# Side-chain changes in a minibinder against lipoprotein LppV

The target is lipoprotein LppV from Actinomycetes.

Target sequence: MSNPYRPTDPTHASQAAASLQSLPSLEDTKNQLTAAIATVGQQISAIAPTVAWAWRDDESRSSGCPPPYEQSGGQEILLANYVSDVPIPDEQWKQAYDIAAKAANALGATAVTVFKDAPNNHDVQFSSETGTTLRFGSQKAALLSGGTGCRLPASKH

Starting binder sequence: MLTKKELRKLLENDDEALQEYKDMFLEEYRSEFPEELETAEKVVGKMTKMQLIHFLVDQVEINIL

All structures and shifts in binding described here are computed predictions, not measurements.

## 1. Ile62 to Glu

Binder Ile62, in helix 4, lies against target Gly137, Ser138, Gln139 and Leu143, forming backbone hydrogen bonds with Lys140 and Ala141. With Glu here, predicted binding comes out far weaker than for the template (the best design so far, initially the starting sequence). The variant cannot be placed reliably, plausibly because burying a carboxylate beside Leu143 is costly.

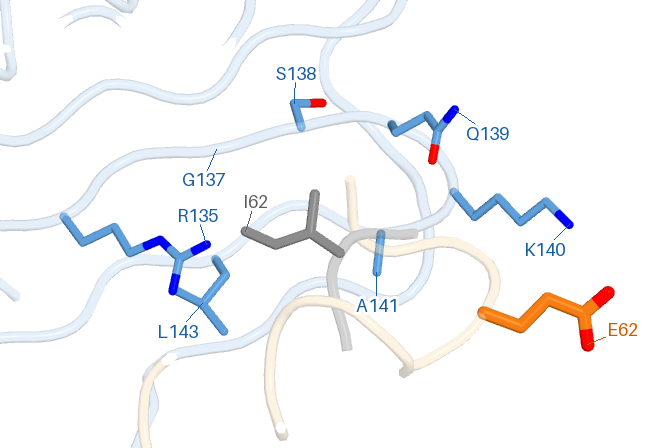
Ile62 (gray) to Glu (orange), superimposed on the template's pose, with target residues including Gly137, Gln139 and Leu143 in blue. In every panel, a dashed line is a polar contact in that particular model; the discussion ignores those that don't recur across predictions.

## 2. Thr48 to Ile

Binder Thr48, in a loop, only grazes target Pro66. Calculations indicate that Ile strongly disfavors complex formation. It rests against Pro66, but binder Met50 loses target Ser60 and Arg61, and binder Tyr29 loses target Lys116. Thr may help set the start of helix 4, although the contacts hardly explain so large a loss.

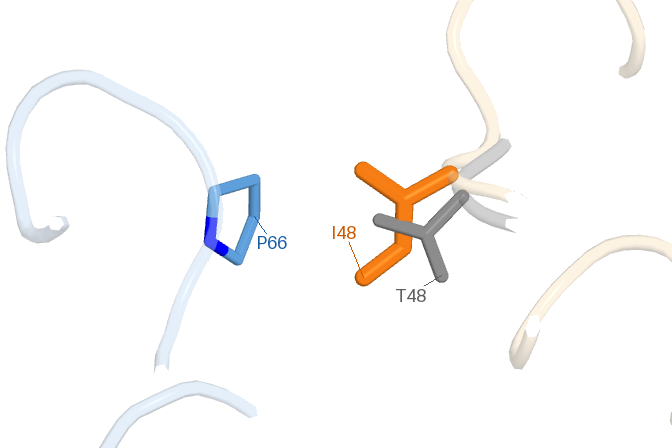
Thr48 to Ile beside target Pro66.

## 3. Gln51 to Glu

Binder Gln51, in helix 4, touches and hydrogen-bonds to target Glu76. Carrying Glu, the binder is impaired in predicted binding. Contact persists, but the hydrogen bond is gone, and the two neighboring carboxylates probably repel.

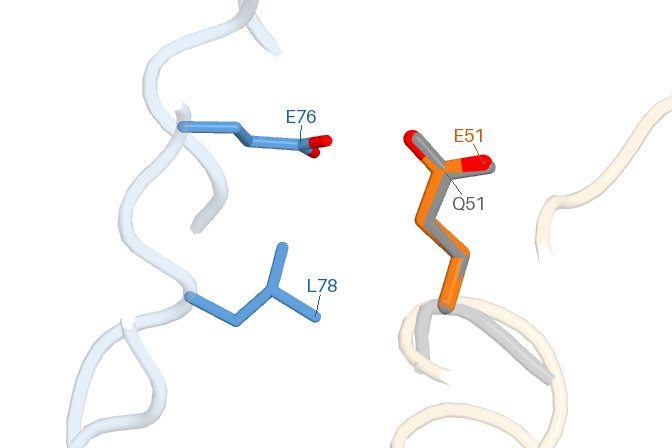
Gln51 to Glu with target Glu76 and Leu78.

## 4. Phe55 to Tyr and Glu61 to Asp

In helix 4, binder Phe55 lies against target Phe115 and Arg135, while binder Glu61 forms a salt bridge with target Arg56 and touches Val83 and Leu143. Against the template, the double variant ranks lower for predicted binding. Tyr55 adds a hydrogen bond to target Asp123, but the shorter Asp61 loses both bridge and packing while staying near target Asp57. This step cannot apportion the loss.

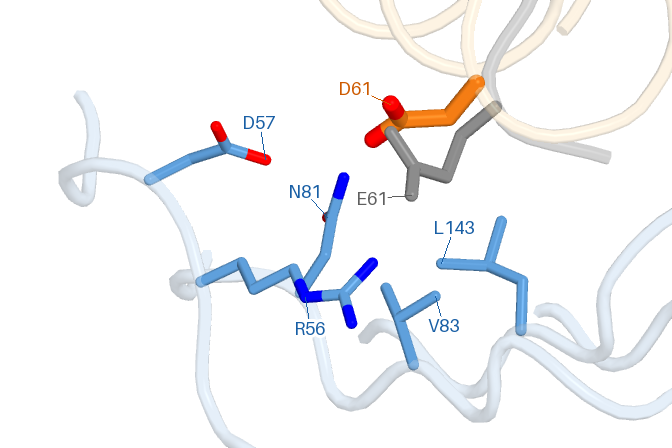
Glu61 to Asp with target Arg56, Asp57, Val83 and Leu143.

## 5. Met50 to Ser and Gln59 to Trp

Also in helix 4, binder Met50 covers target Ser60, Arg61, Ser62 and Leu78, and binder Gln59 hydrogen-bonds to target Arg135. The computed verdict on the pair is roughly neutral. Both replacements make only marginal contact, while binder Asn63 gains a hydrogen bond to target Lys116. The original contacts may be dispensable, or their loss offset.

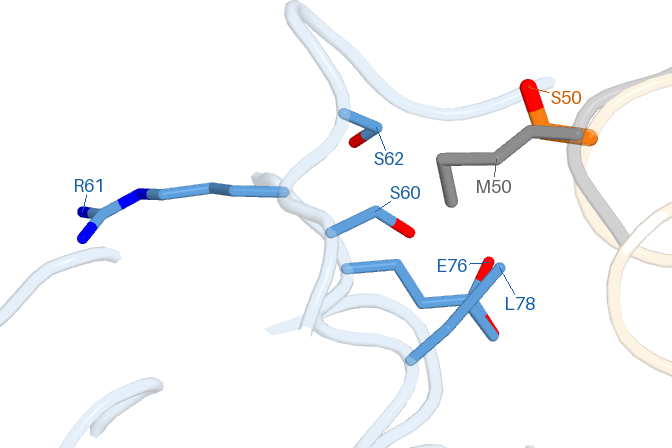
Met50 to Ser with target Ser60, Arg61, Ser62 and Leu78.

## 6. Glu36 to Phe and Met50 to Asn

Binder Glu36, in helix 3, skims target Val114 and Phe115, while binder Met50 covers the target's Ser60 loop. Placed in the template, these changes shift predicted binding unfavorably. Phe36 spreads over target Val114 to Asp117, but Asn50 scarcely reaches the loop, and binder His54 loses its hydrogen bond to the target's Leu79 backbone. Either change could be responsible.

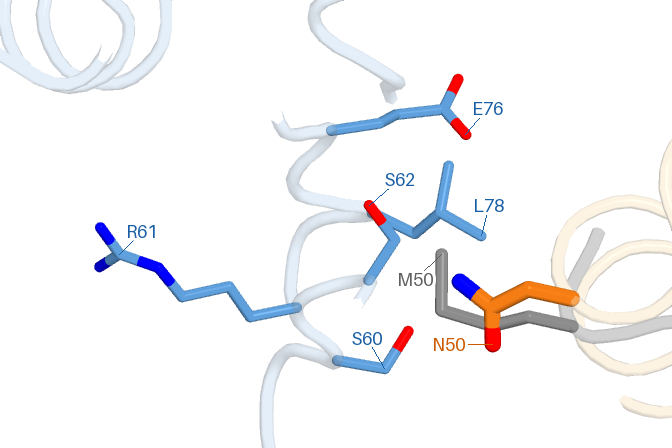
Met50 to Asn with target Ser60, Arg61, Ser62 and Leu78.

## 7. Glu61 to Tyr

Binder Glu61 pairs with target Arg56 but also sits near the target's acidic Asp57 and Asp85. With Tyr, predicted binding comes out about equal to the template's. Tyr61 hydrogen-bonds to target Asp57 and contacts Asn81, Val83 and Leu143. Packing and relief of repulsion may repay the lost salt bridge.

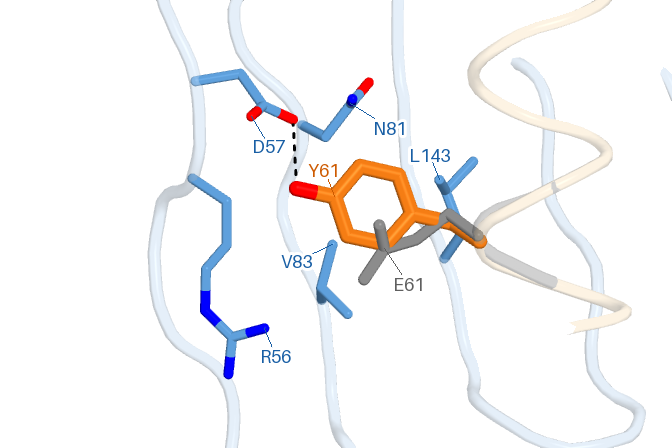
Glu61 to Tyr with target Arg56, Asp57, Asn81 and Val83.

## 8. Asp58 to Ile and Asn63 to Trp

In helix 4, binder Asp58 hydrogen-bonds to target Asn81 and Ser145, and binder Asn63 brushes target Lys116 and Gln139. Calculations indicate that the pair is about neutral toward complex formation. Ile58 gives up those bonds and lies against target Arg135 and Leu143. Trp63 contacts target Lys116, Asp123, Gly137 and Gln139 and hydrogen-bonds to Asn121, so gains and losses may cancel.

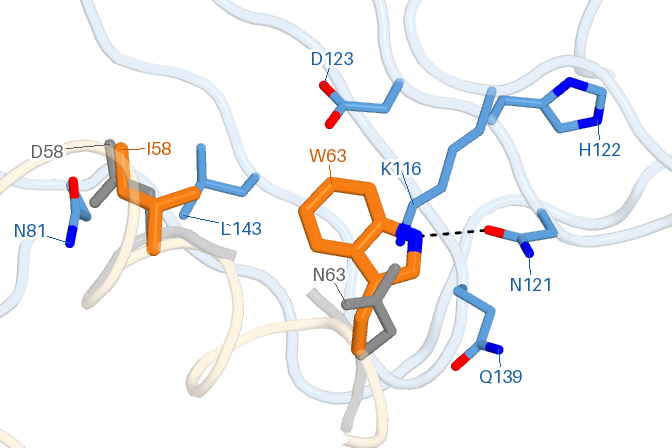
Asp58 to Ile and Asn63 to Trp with target Asn81, Lys116, Asn121 and Leu143.

## 9. Ile62 to Asp

Binder Ile62 fits against target Leu143 and the stretch from Gly137 to Gln139. Carrying Asp, the binder is severely impaired in predicted binding. As with Glu, no dependable bound arrangement emerges, suggesting that this site rejects an acid of either length.

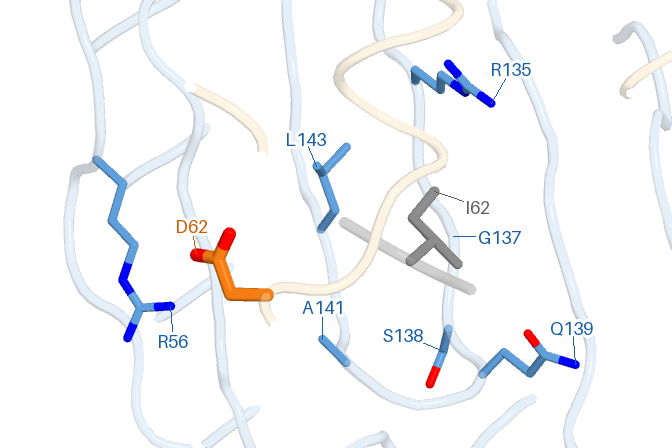
Ile62 to Asp, superimposed on the template's pose, with target Gly137, Gln139 and Leu143.

## 10. Met50 to Ala

Binder Met50 spans target Ser60 to Ser62 and Leu78. Against the template, the Ala variant ranks about equally for predicted binding. Ala50 merely grazes Leu78, so the long side chain apparently contributes little. The loss in step 6 therefore probably reflects the arrival of Phe36 or Asn50 more than the removal of Met.

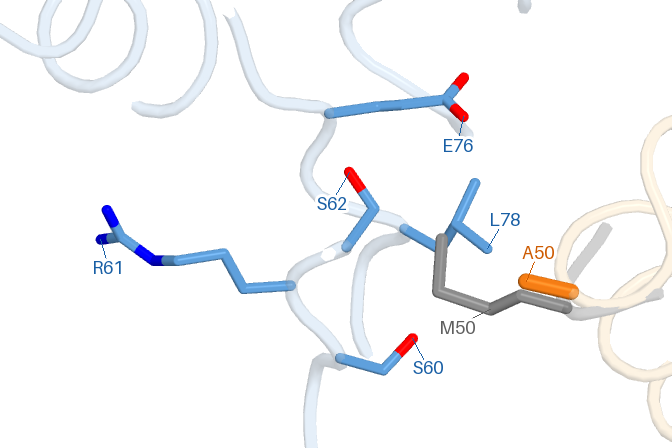
Met50 to Ala with target Ser60, Arg61, Ser62 and Leu78.

## 11. Phe55 to Tyr

Binder Phe55 rests on target Phe115 and Arg135, its backbone hydrogen-bonded to the latter. The computed verdict on Tyr alone is a loss. These contacts survive, but binder His54 loses its bond to target Ser145, and binder Ile62 loses target Ser138 and Gln139. Accommodating the hydroxyl may displace helix 4, which could also contribute in step 4.

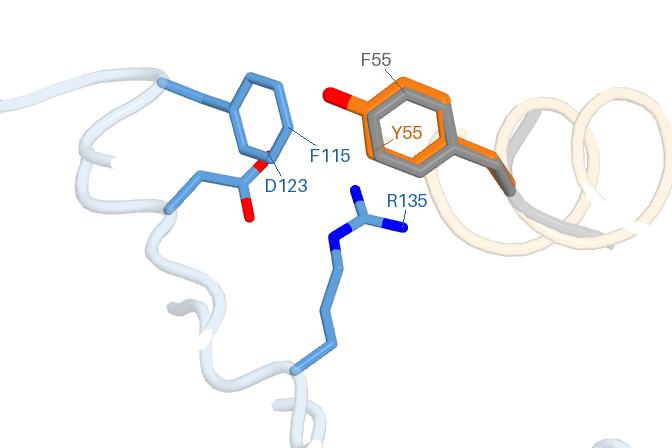
Phe55 to Tyr with target Phe115, Asp123 and Arg135.

## 12. Ile64 to Tyr

Binder Ile64, at the end of helix 4, hardly reaches target Lys140. Placed in the template, Tyr shifts predicted binding favorably and is carried forward. It is equally peripheral, so its own contacts do not explain the gain. Binder Asn63 acquires a hydrogen bond to target Lys116, suggesting an indirect effect.

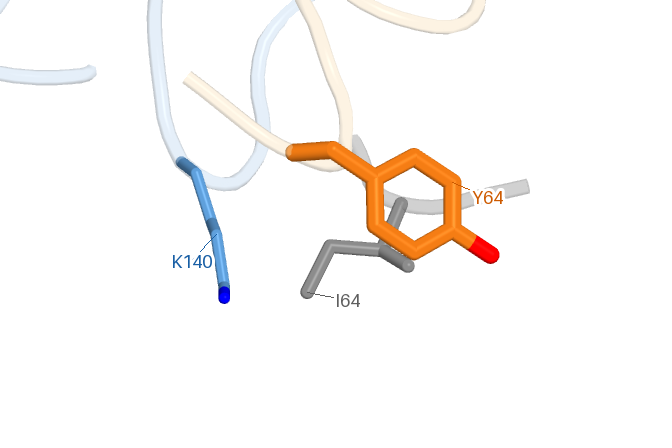
Ile64 to Tyr beside target Lys140.

## 13. Arg8 to Lys and Ile62 to Ser

Binder Arg8, in helix 1, skims target Asp57, Asp58 and Ser60, while binder Ile62 contacts target Gly137, Ser138 and Leu143. With both changes, predicted binding comes out weaker than for the new template. Lys8 hydrogen-bonds to target Ser60, but binder Ser62 holds no stable contact, and binder Glu61 loses its bridge to target Arg56. Given steps 1 and 9, removing Ile is the likelier cause, though it is not isolated here.

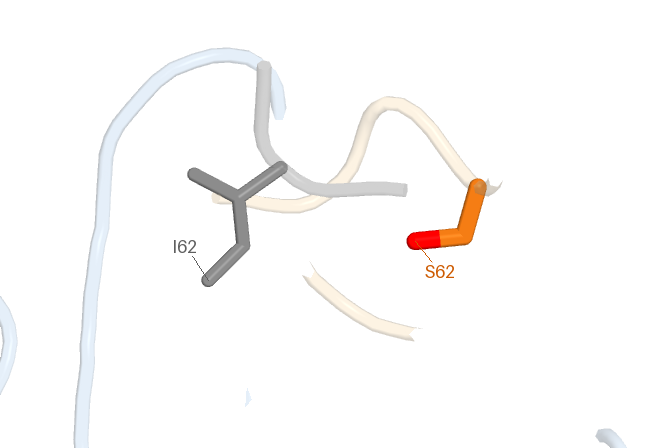
Ile62 to Ser, with the old binder superimposed on the new pose and no target residue near enough to draw.

## 14. Gln59 to Met and Leu65 to Thr

Binder Gln59 hydrogen-bonds to target Arg135, and the binder's terminal Leu65 grazes target Lys140. Calculations indicate that the pair is roughly neutral toward complex formation. Met59 loses the bond, and Thr65 only brushes target Lys140 and Ala141. As in step 5, the Gln59 bond appears expendable.

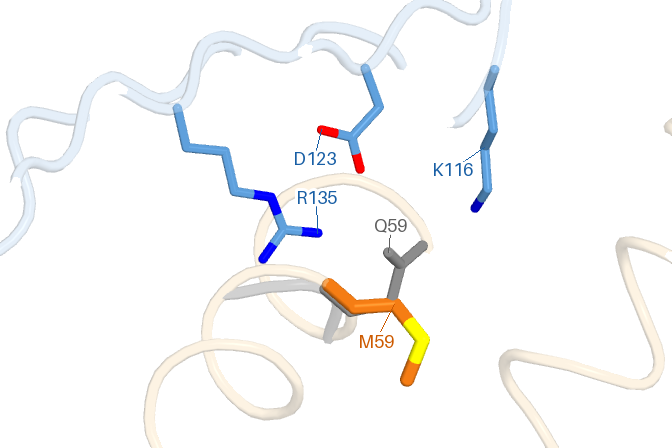
Gln59 to Met with target Lys116, Asp123 and Arg135.

## 15. Lys4 to Arg

Binder Lys4, in helix 1, lies against target Asp57 in a salt bridge. Carrying Arg, the binder is essentially unchanged in predicted binding. Arg4 keeps both contact and bridge, so the two cations seem interchangeable here.

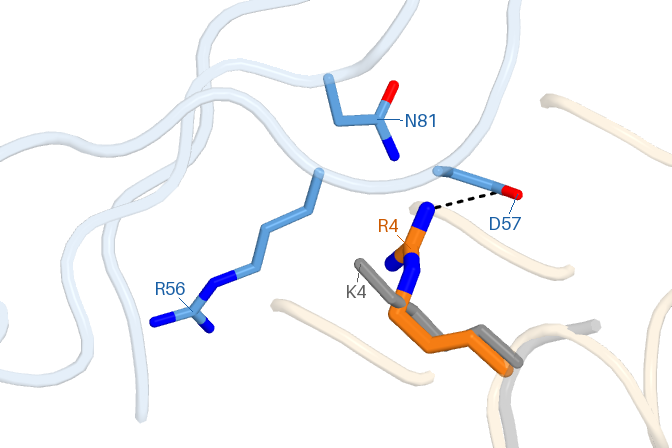
Lys4 to Arg with target Arg56, Asp57 and Asn81.

## 16. Lys4 to Ser and Asp58 to Gln

Binder Lys4 pairs with target Asp57, while binder Asp58 hydrogen-bonds to target Asn81 and Ser145 and touches Leu143. Against the template, this variant ranks higher for predicted binding, and both changes are kept. Gln58 retains those contacts and adds a hydrogen bond to target Arg135. Ser4 gives up its bridge, but binder Lys5 and Arg8 now pair with the target's Asp58. The longer amide, the rearranged charge pairs or both may account for the gain.

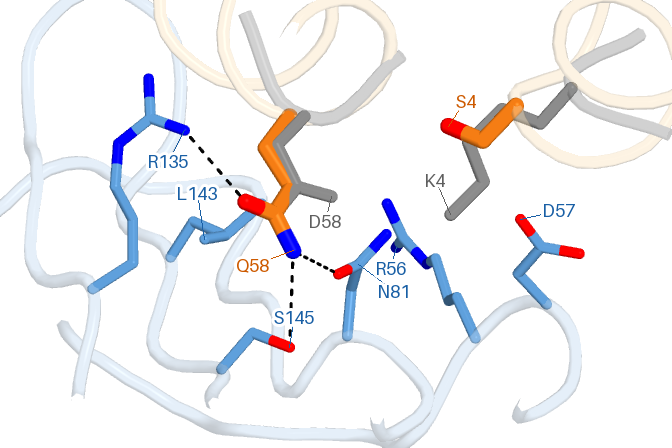
Lys4 to Ser and Asp58 to Gln with target Asp57, Asn81, Arg135 and Ser145.

## 17. Arg8 to Lys

Binder Arg8 now forms salt bridges with target Asp57 and Asp58. Placed in the template, Lys leaves predicted binding about where it was. It hydrogen-bonds to target Ser60 and the target's Asp58 backbone, while binder Ser4 bonds to target Asp57. This loop seems to accept alternative polar partners, further implicating position 62 in step 13.

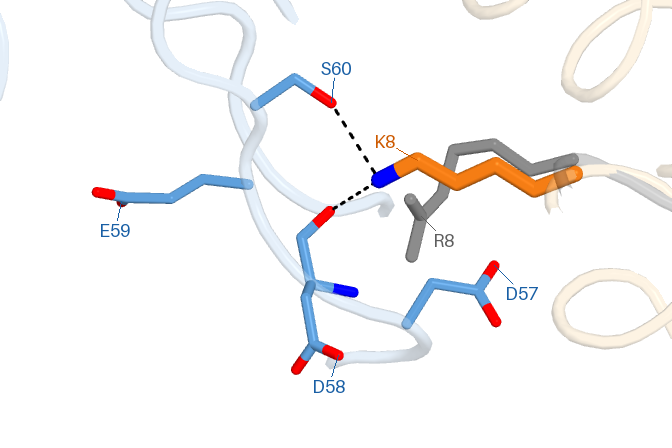
Arg8 to Lys with target Asp57, Asp58, Glu59 and Ser60.

## 18. Tyr29 to Met

Binder Tyr29, in helix 2, touches target Phe115 and hydrogen-bonds to its backbone. With Met, predicted binding comes out stronger than for the template, and the change is kept. Met29 lacks that bond but contacts target Phe115 and Lys116. Binder Glu36 and Ala40 also settle against Phe115, suggesting that a slimmer, flexible side chain lets helix 3 approach.

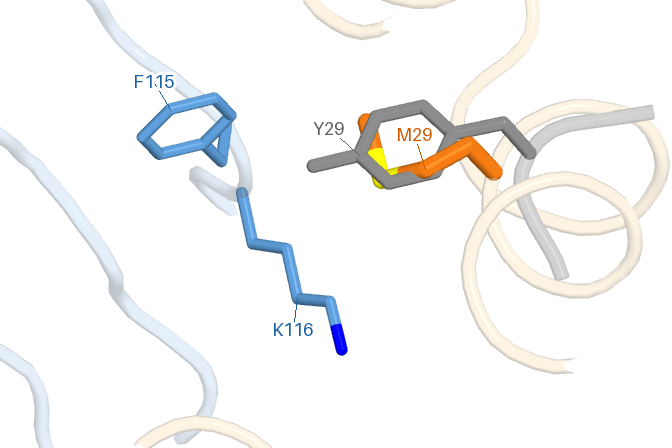
Tyr29 to Met with target Phe115 and Lys116.

## The resulting design and the target's preferences

The best design carries Lys4 to Ser, Tyr29 to Met, Asp58 to Gln and Ile64 to Tyr. It ranks far above the start in predicted binding, with a confidently modelled interface.

Final binder sequence: MLTSKELRKLLENDDEALQEYKDMFLEEMRSEFPEELETAEKVVGKMTKMQLIHFLVQQVEINYL

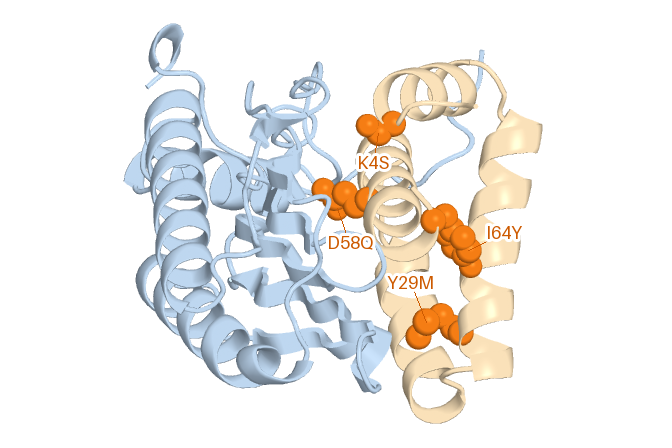
The final complex, with the target pale blue, the binder pale orange and side chains that differ from the start as orange spheres.

The predictions favor an interface carried by binder helix 4: nonpolar Ile62 against target Gly137 and Leu143, Phe55 against target Phe115 and Arg135, and neutral Gln51 facing target Glu76. They also favor flexible, nonpolar Met29 beside target Phe115, and Gln58 bonding to target Asn81, Arg135 and Ser145, although Gln58 is tested only together with Ser4. Binder Thr48 and Tyr64 are preferred for less evident reasons.

Other binder positions appear more tolerant: 8 accepts Lys, 50 accepts Ala, 61 accepts Tyr, and 59 accepts Met or Trp within paired changes. The predictions argue most strongly against an acid at 62 or Ile at 48, and also against Glu at 51, Tyr at 55 and probably Ser at 62.